# Side-chain swaps in a minibinder against a Hymenobacter STAS/SEC14 domain-containing protein

The binder covered a mostly helical surface of the target, a STAS/SEC14 domain-containing protein from Hymenobacter. Leucine, alanine, valine and proline made up much of this patch, with basic side chains and a short loop alongside. The starting design, 87 residues long, lay against it with two helices. Nothing was measured: all structures and outcomes came from prediction.

Target sequence: MSLPFTKEITYTSSALCNVVCHPDGYLRLDWKNARATSAEVRETYQQVAAALKRYGLRKILSIHDHRQPIPLDVQKWMTDEWIPSTVLATGWAYCAVVESHQPLTRLAVKAIISVSSQQLTFHYSSAVEEGIAWLRSHN

Starting binder sequence: SEEEIEELEEEIEEIMEEMKDDMEEVERVMEELKEARANGGSEDEEDEDEFSEEDLEEIMEYVKVFLEMKFKRFMKVKKKLAKEKKQ

The two are predicted to dock like this:
């Protein structure tokens, strides 16, 4: 780390998601209520992987409150390719997932968790503060 | 080994319990989607109790992928168990 994290650093910001490096040592994903193509969603996840690597982070807080459903091909891509390769490349270990208000998004996230729970430790959280507390309990 | 077999059998039991909860979750999702349409979340309030053919197809594809992924995990563990018992 070349600079101290005394405040949040926005790694990237878009209509789809803000990717924020938090001084408590986790990457926060603020997913927005926006429709996106599969390519746009995949690009966002590639930026997430780059941020984890650049800042040496092992923890993600993913906030899906109002996120639109994850495209079906992206769900498969995440479980088959993106999660395994990102874990290997960065040492990513913990993912707190905040429940979505969108029912299909909840199903998509739960599907991804069920296949990927062998590679990462997930926490399915009803609130942001619960997810943060859970991440802090793991070092 | 006997210990590994016990661990895999426990994981199978957990997955089976989760699959019961998964069916309840699918039911909840369907109900929430119907209520969202009924409360004016839809452009067409004339058919608030029924989904269009296109909406239903989309919903069912998400449900199908959800169930397929849960089943994929179940089959992976069962395959491991079968291999362990052959040793």
């Amino acid at each position: 780390m070349s600079l101290p994290f005394t405040k949040e650093i926005t790694y990237t910001s878009s209509a789809l998601c803000n990717v924020v490096c938090h001084p408590d040592g986790y990457l926060r994903l603020d997913w927005k209520n926006a429709r996106a193509t599969s390519a746009e969603v995949r690009e966002t996840y590639q930026q997430v992987a780059a941020a984890l690597k650049r800042y040496g982070l092992r923890k993600i807080l993913s906030i899906h409150d109002h996120r639109q459903p994850i495209p079906l091909d992206v769900q498969k891509w995440m479980t088959d390719e993106w999660i395994p390769s990102t874990v290997l490349a960065t040492g990513w270990a913990y993912c707190a997932v905040v429940e979505s208000h969108q029912p299909l998004t909840r199903l998509a996230v739960k599907a991804i968790i069920s296949v990927s729970s062998q590679q990462l430790t997930f926490h399915y959280s009803s609130a942001v503060e619960e997810g943060i507390a859970w991440l802090r309990s793991h070092n | 080994s006997e210990e590994e077999i016990e661990e895999l059998e426990e994981e199978i039991e957990e997955i089976m319990e989760e699959m019961k909860d998964d069916m309840e979750e699918v039911e909840r999702v369907m109900e929430e989607l119907k209520e969202a349409r009924a409360n004016g979340g839809s452009e067409d309030e004339e058919d608030e109790d029924e989904f269009s053919e296109e909406d239903l197809e989309e919903i069912m594809e998400y449900v199908k992928v959800f169930l397929e992924m849960k089943f994929k995990r179940f089959m992976k563990v069962k395959k491991k168990l079968a291999k362990e018992k052959k040793q």

Each mutant was built on, and compared with, the parent, meaning the best design up to that point. Residues belong to the binder unless identified as the target's.

## 1. E43G and I59M

Computed against the parent, E43G with I59M was negative for binding. Loop position 43 made no lasting contact as either residue, and position 59 in helix 2 only grazed target Leu104 before and after. Glu61 lost touch with target Leu72, but the contacts offered little explanation.

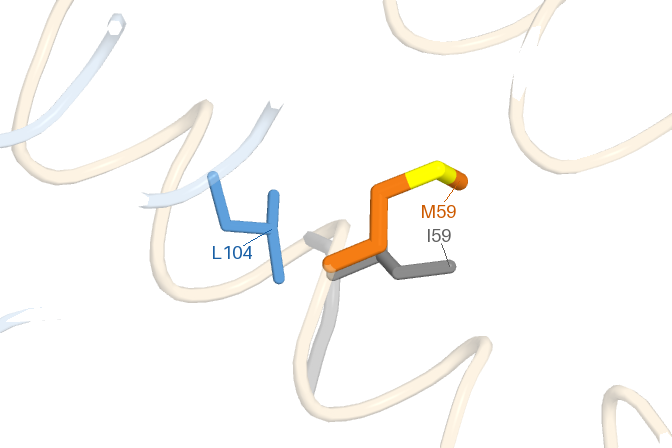
I59M beside target Leu104, with the old side chain gray, the new one orange and target residues blue. These views use one predicted model apiece and draw its polar contacts as dashes; the text counts only contacts that most of the models share.

## 2. E32K and K70Y

The E32K/K70Y mutant was predicted to bind far less tightly than the parent. Glu32 in helix 1 had rested on target Pro103 and formed a salt bridge with target Arg106, while Lys70 in helix 2 had touched target Ser114. The mutant could not be placed reliably, so repulsion between Lys32 and the arginine remained a guess.

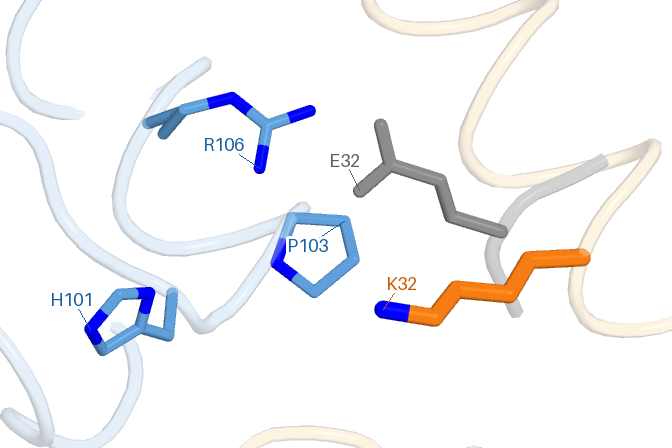
E32K, laid onto the parent's pose, near target His101, Pro103 and Arg106.

## 3. E11Q and E32L

The computed binding outlook for E11Q with E32L was negative. In helix 1, Glu11's hydrogen bond to target Gln118 dwindled to a faint touch with glutamine. Leu32 kept neither the salt bridge nor the contact with target Pro103, and Leu33 left target Leu104. Either swap could have been responsible.

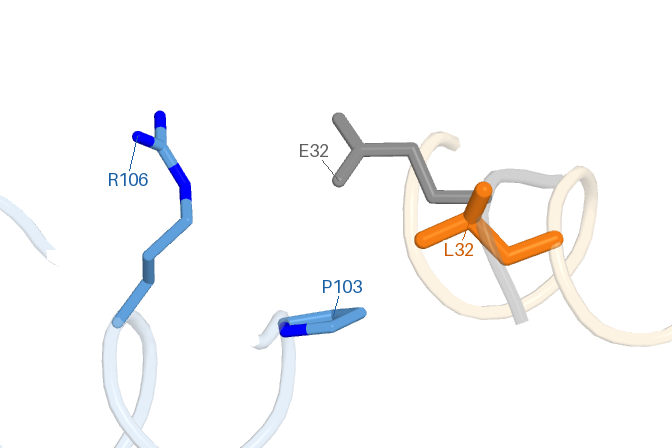
E32L near target Pro103 and Arg106.

## 4. E61Q and K76R

As far as binding went, E61Q with K76R was predicted to be beneficial. Both sat in helix 2. Gln61 lay against target Leu72 as glutamate had, but without a charge beside that nonpolar side chain. Lys76 had made no lasting contact, whereas Arg76, with its broad donor group, hydrogen-bonded to the backbone of target Val115. Glu11 lost its bond to target Gln118. Either swap might have helped, and both were carried into the new parent.

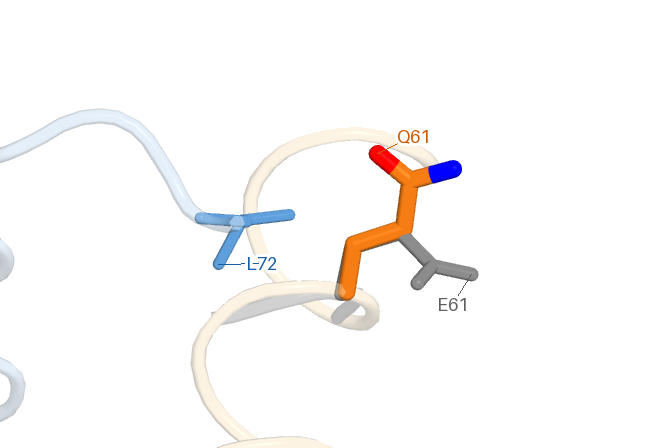
E61Q against target Leu72.

## 5. E32A and L33I

In the calculation, E32A with L33I came out negative for binding relative to the new parent. Ala32 gave up glutamate's contacts with target Pro103 and Arg106, and Ile33 lost leucine's with target Pro103 and Leu104. Arg73 gained a contact with target Ser114, but this stretch of helix 1 appeared to have loosened with nothing nearby to compensate.

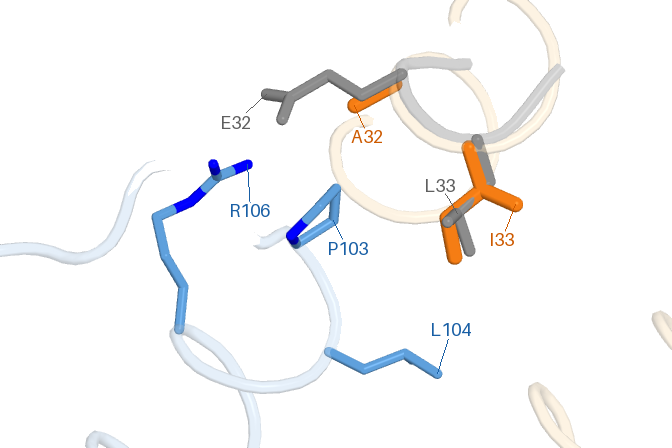
L33I and E32A near target Pro103, Leu104 and Arg106.

## 6. E32L and M69E

The modelled complex with E32L and M69E was far weaker than the parent's. Met69 in helix 2 had spanned target Gln75, Thr79, Ala111 and Val115. Glutamate kept only the alanine and valine, nonpolar neighbors that probably suited its charge poorly. Leu32 touched target Pro103 without a salt bridge, Leu33 disengaged, and Lys72 lost its pairing with target Asp80. A new salt bridge from Asp22 to target Lys110 did not make up the difference.

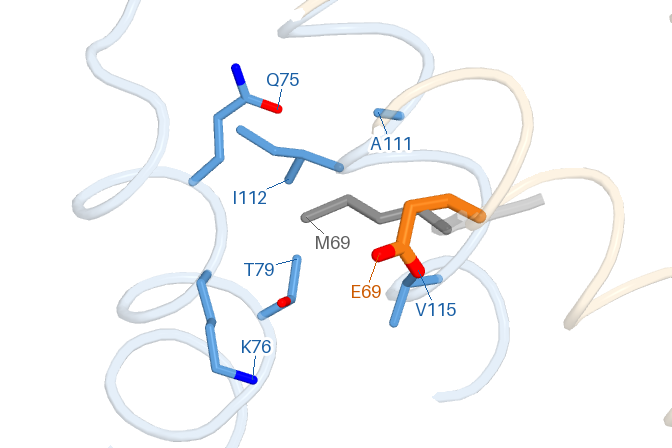
M69E among target Gln75, Lys76, Thr79, Ala111, Ile112 and Val115.

## 7. E25R and Y62F

For E25R with Y62F, the predicted outlook was strongly negative. Glu25 in helix 1 had paired with target Arg106 and Lys110. Tyr62 in helix 2 had nestled among target Pro69, Ile70, Leu72 and Leu104, hydrogen-bonding to the isoleucine's backbone. No trustworthy arrangement emerged for the mutant. Placing a positive charge among basic residues and deleting the tyrosine hydroxyl were both plausible causes.

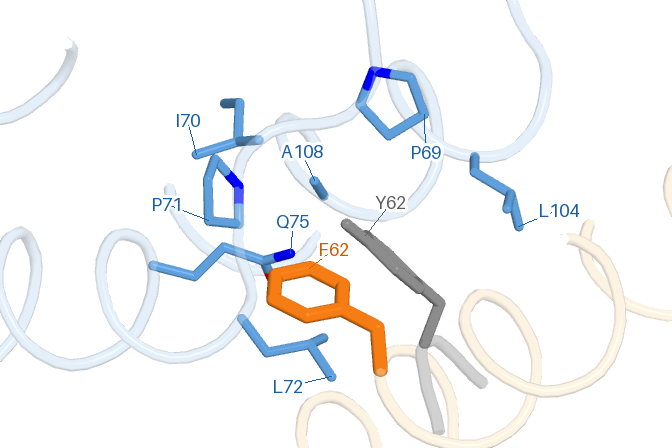
Y62F, laid onto the parent's pose, among target Pro69, Ile70, Pro71, Leu72, Gln75, Leu104 and Ala108.

## 8. Y62Q and R76Y

Y62Q with R76Y was computed to be highly detrimental to binding. Gln62 stayed against target Leu72 and Leu104, reached target Leu107 and Ala108, and hydrogen-bonded to target Gln75, but it abandoned the loop at target Pro69 and Ile70. Tyr76 lost arginine's backbone bond and found no replacement. A flexible amide seemed a poor substitute for the ring at 62, although the swaps were not separated.

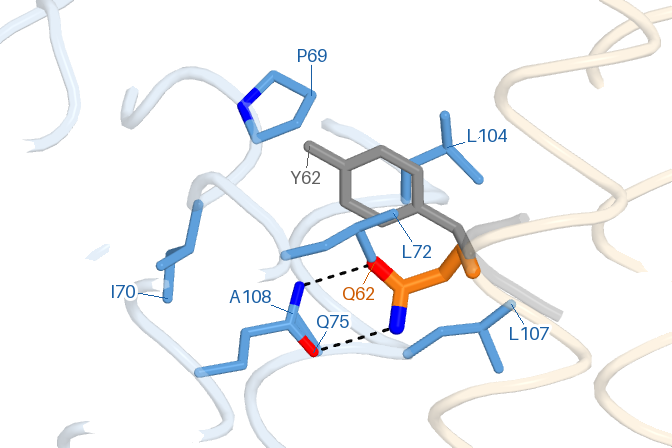
Y62Q among target Pro69, Ile70, Leu72, Gln75, Leu104, Leu107 and Ala108.

## 9. L33I and K72E

Modelled against the parent, L33I with K72E was negative for binding. This time Ile33 preserved the contacts with target Pro103 and Leu104. In helix 2, Glu72 lost lysine's salt bridge to target Asp80 and merely brushed target Lys76. The charge reversal was the more visible suspect, though isoleucine's weaker preference for helices could also have mattered.

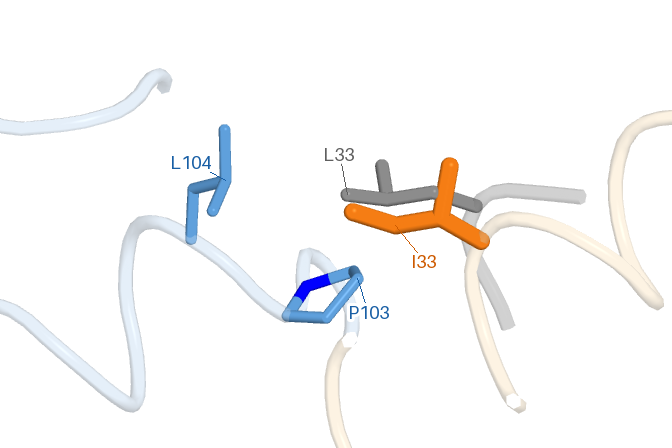
L33I against target Pro103 and Leu104.

## 10. E32M and E58D

The mutant carrying E32M and E58D was expected to bind much more weakly than the parent. Met32 kept target Pro103 but could not pair with target Arg106, which now had the like-charged Arg28 close by. Leu33's contacts and Arg76's backbone bond disappeared. Position 58 in helix 2 had no lasting contact as either acid, so any cost there was presumably indirect, perhaps because aspartate supports helices less well.

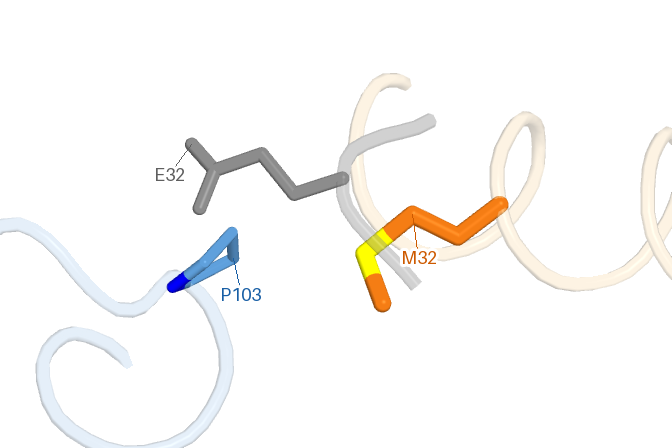
E32M beside target Pro103, with the parent laid onto the mutant's pose.

## 11. Y62Q and M69W

The modelled binding outlook for Y62Q with M69W was very poor. Gln62 again bonded to target Gln75 and touched target Leu107 and Ala108, but kept none of tyrosine's partners. Trp69 retained only target Val115, suggesting that its bulky ring fitted methionine's site badly. Lys72's salt bridge also broke.

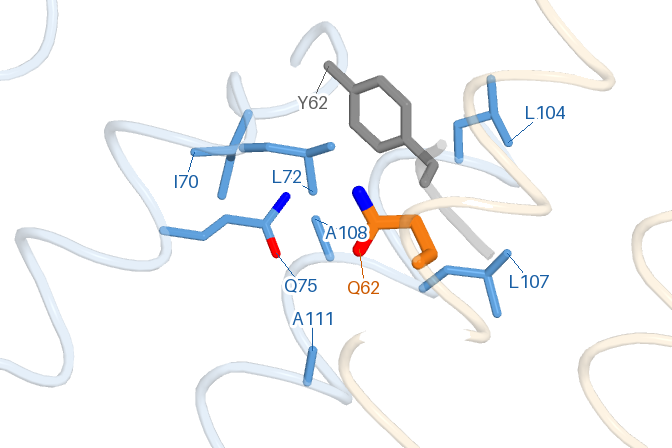
Y62Q near target Ile70, Leu72, Gln75, Leu104, Leu107, Ala108 and Ala111.

## 12. E32Y and F66D

For binding, E32Y with F66D was predicted to be severely detrimental. Phe66 in helix 2 had covered target Leu107, Lys110 and Ala111. Aspartate lost the lysine and set a charge against the nonpolar leucine and alanine, which was probably costly. Tyr32 held none of glutamate's contacts, Leu33 came away, and Val29 left target Leu107.

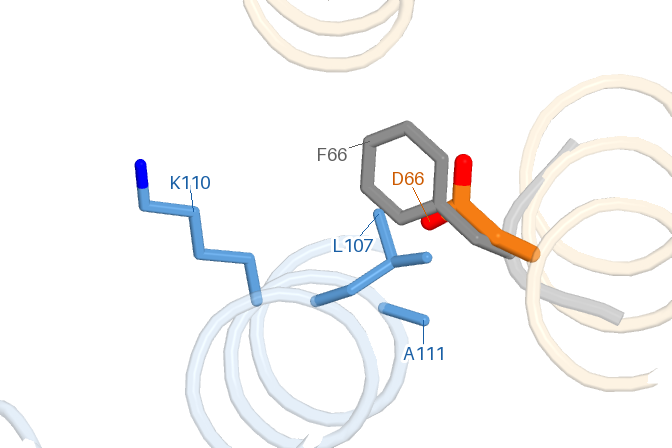
F66D beside target Leu107, Lys110 and Ala111.

## 13. E32S and K72Q

The computed effect of E32S with K72Q, relative to the parent, was negative for binding. Neither neutral replacement held on to the target, so the salt bridges to target Arg106 and Asp80 vanished together. Met69 also left target Gln75, and Arg76 lost its backbone bond. Losing charge pairs on both helices, with nothing gained, may have explained the decline.

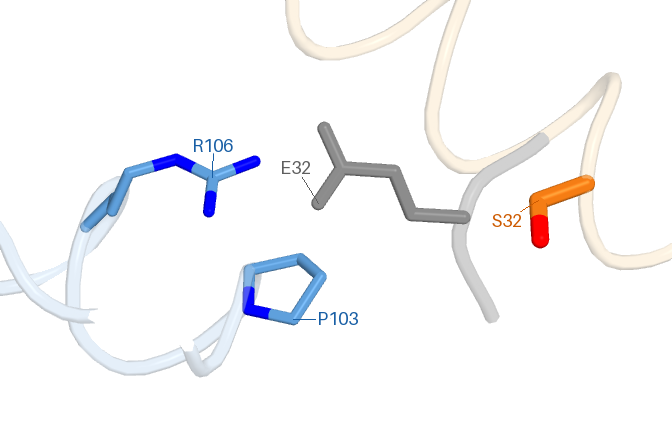
E32S near target Pro103 and Arg106.

## 14. L33Y and F66V

The L33Y/F66V complex was predicted to be far weaker than the parent's. The swaps enlarged the side chain that had faced target Pro103 and Leu104 and shrank the one over target Leu107, Lys110 and Ala111. Crowding or lost coverage was conceivable, but the mutant's position was too uncertain to tell.

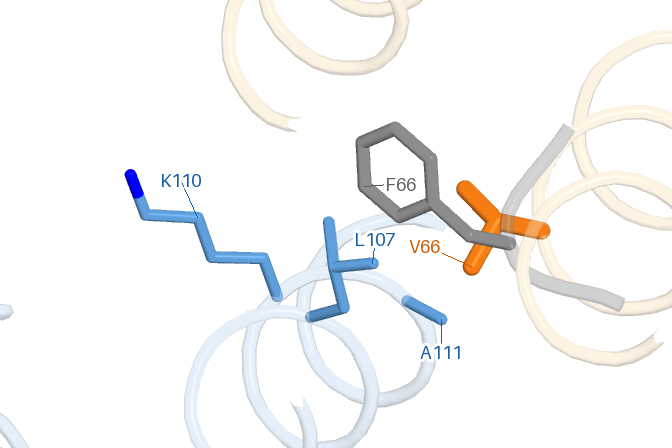
F66V, laid onto the parent's pose, near target Leu107, Lys110 and Ala111.

## 15. V29L and V65W

With V29L and V65W, the predicted binding outlook was unfavorable. In helix 1, Leu29 kept target Pro103 but lost valine's contact with target Leu107. In helix 2, Trp65 kept target Leu72, extended to target Lys76 and hydrogen-bonded to target Gln75. However, Met69 lost target Gln75 and Thr79, so the large ring may have gained its contacts at a neighbor's expense.

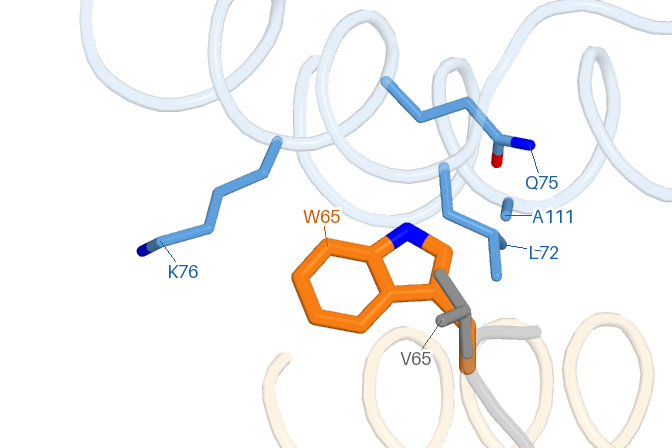
V65W among target Leu72, Gln75, Lys76 and Ala111.

## 16. M69F and K70S

As far as binding went, M69F with K70S was computed to be about neutral, and the parent was retained. Phe69 kept all of methionine's partners and added target Lys76, suggesting that a smaller ring than tryptophan's could fit. Ser70 only skimmed target Ser114, and Arg76's backbone bond was lost. Small gains and losses may have cancelled.

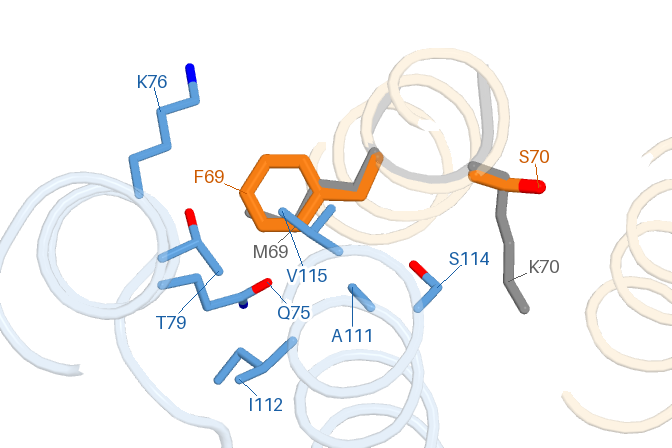
M69F and K70S near target Gln75, Lys76, Thr79, Ala111, Ile112, Ser114 and Val115.

## 17. E25D and F66M

Computed against the parent, E25D with F66M was strongly negative for binding. Asp25 still paired with target Lys110 but no longer with target Arg106. Met66 touched only target Ala111, leaving target Leu107 and Lys110, and Arg76's backbone bond went too. The ring's lost coverage was a plausible cause, though the swaps were not tested apart.

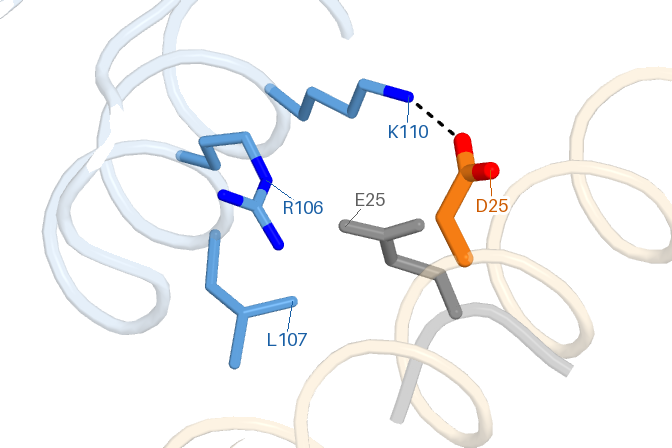
E25D near target Arg106, Leu107 and Lys110.

## 18. E25D and E32M

The E25D/E32M mutant was predicted to bind more tightly than the parent. Asp25 formed salt bridges with both target Arg106 and Lys110 and lay against target Leu107. Met32 gave up glutamate's salt bridge and scarcely met target Pro103, and Leu33 disengaged. In exchange, Asp22 paired with target Lys110, Val26 reached target Leu107, and Arg28 settled on target Pro103.

The shorter acid may have drawn this earlier stretch of helix 1 closer. Both swaps were kept. Each had appeared in a much poorer mutant, so their effects probably depended on the accompanying swap.

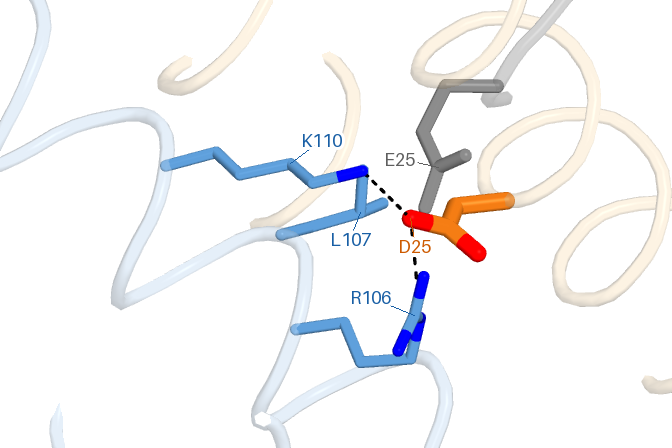
E25D against target Arg106, Leu107 and Lys110.

## The final design

The best design combined E25D, E32M, E61Q and K76R. It was predicted to bind far better than the starting design, with a confidently modelled interface.

Final binder sequence: SEEEIEELEEEIEEIMEEMKDDMEDVERVMEMLKEARANGGSEDEEDEDEFSEEDLEEIMQYVKVFLEMKFKRFMRVKKKLAKEKKQ

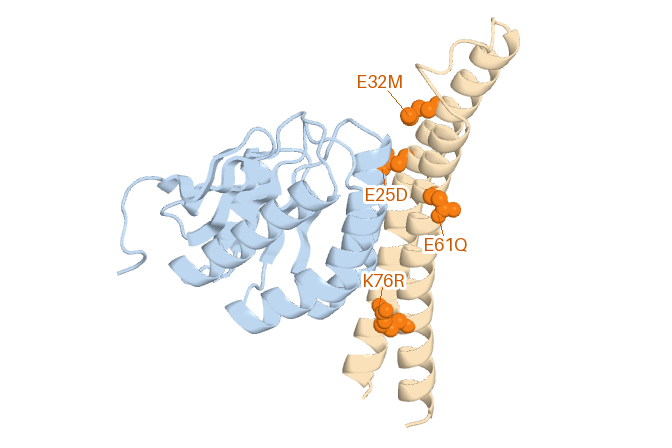
The final complex, with the target pale blue, the binder pale orange and side chains that differ from the start as orange spheres.

## What the predictions favored

Helix 2 carried the nonpolar center. The predictions favored tyrosine at 62, with its ring among target Pro69, Ile70, Leu72 and Leu104 and a hydrogen bond to the loop backbone, and phenylalanine at 66 over target Leu107 and Ala111. Every mutant replacing either fared far worse, though always alongside another swap. Position 69 suited methionine or phenylalanine against target Ala111 and Val115, while Gln61 and Val65 flanked target Leu72. Arg76 offered a donor at the edge, ending up bonded to target Gln118.

On helix 1, the predictions favored acids at 22 and 25, with Asp25 serving both target Arg106 and Lys110, and compact valines at 26 and 29 against target Leu107. The Glu32 salt bridge and Leu33 contacts were dispensable in that arrangement.

The changes to avoid, judging from these paired swaps, were positive charge at 25 or 32, acids at 66, 69 or 72, and tryptophan at 65 or 69.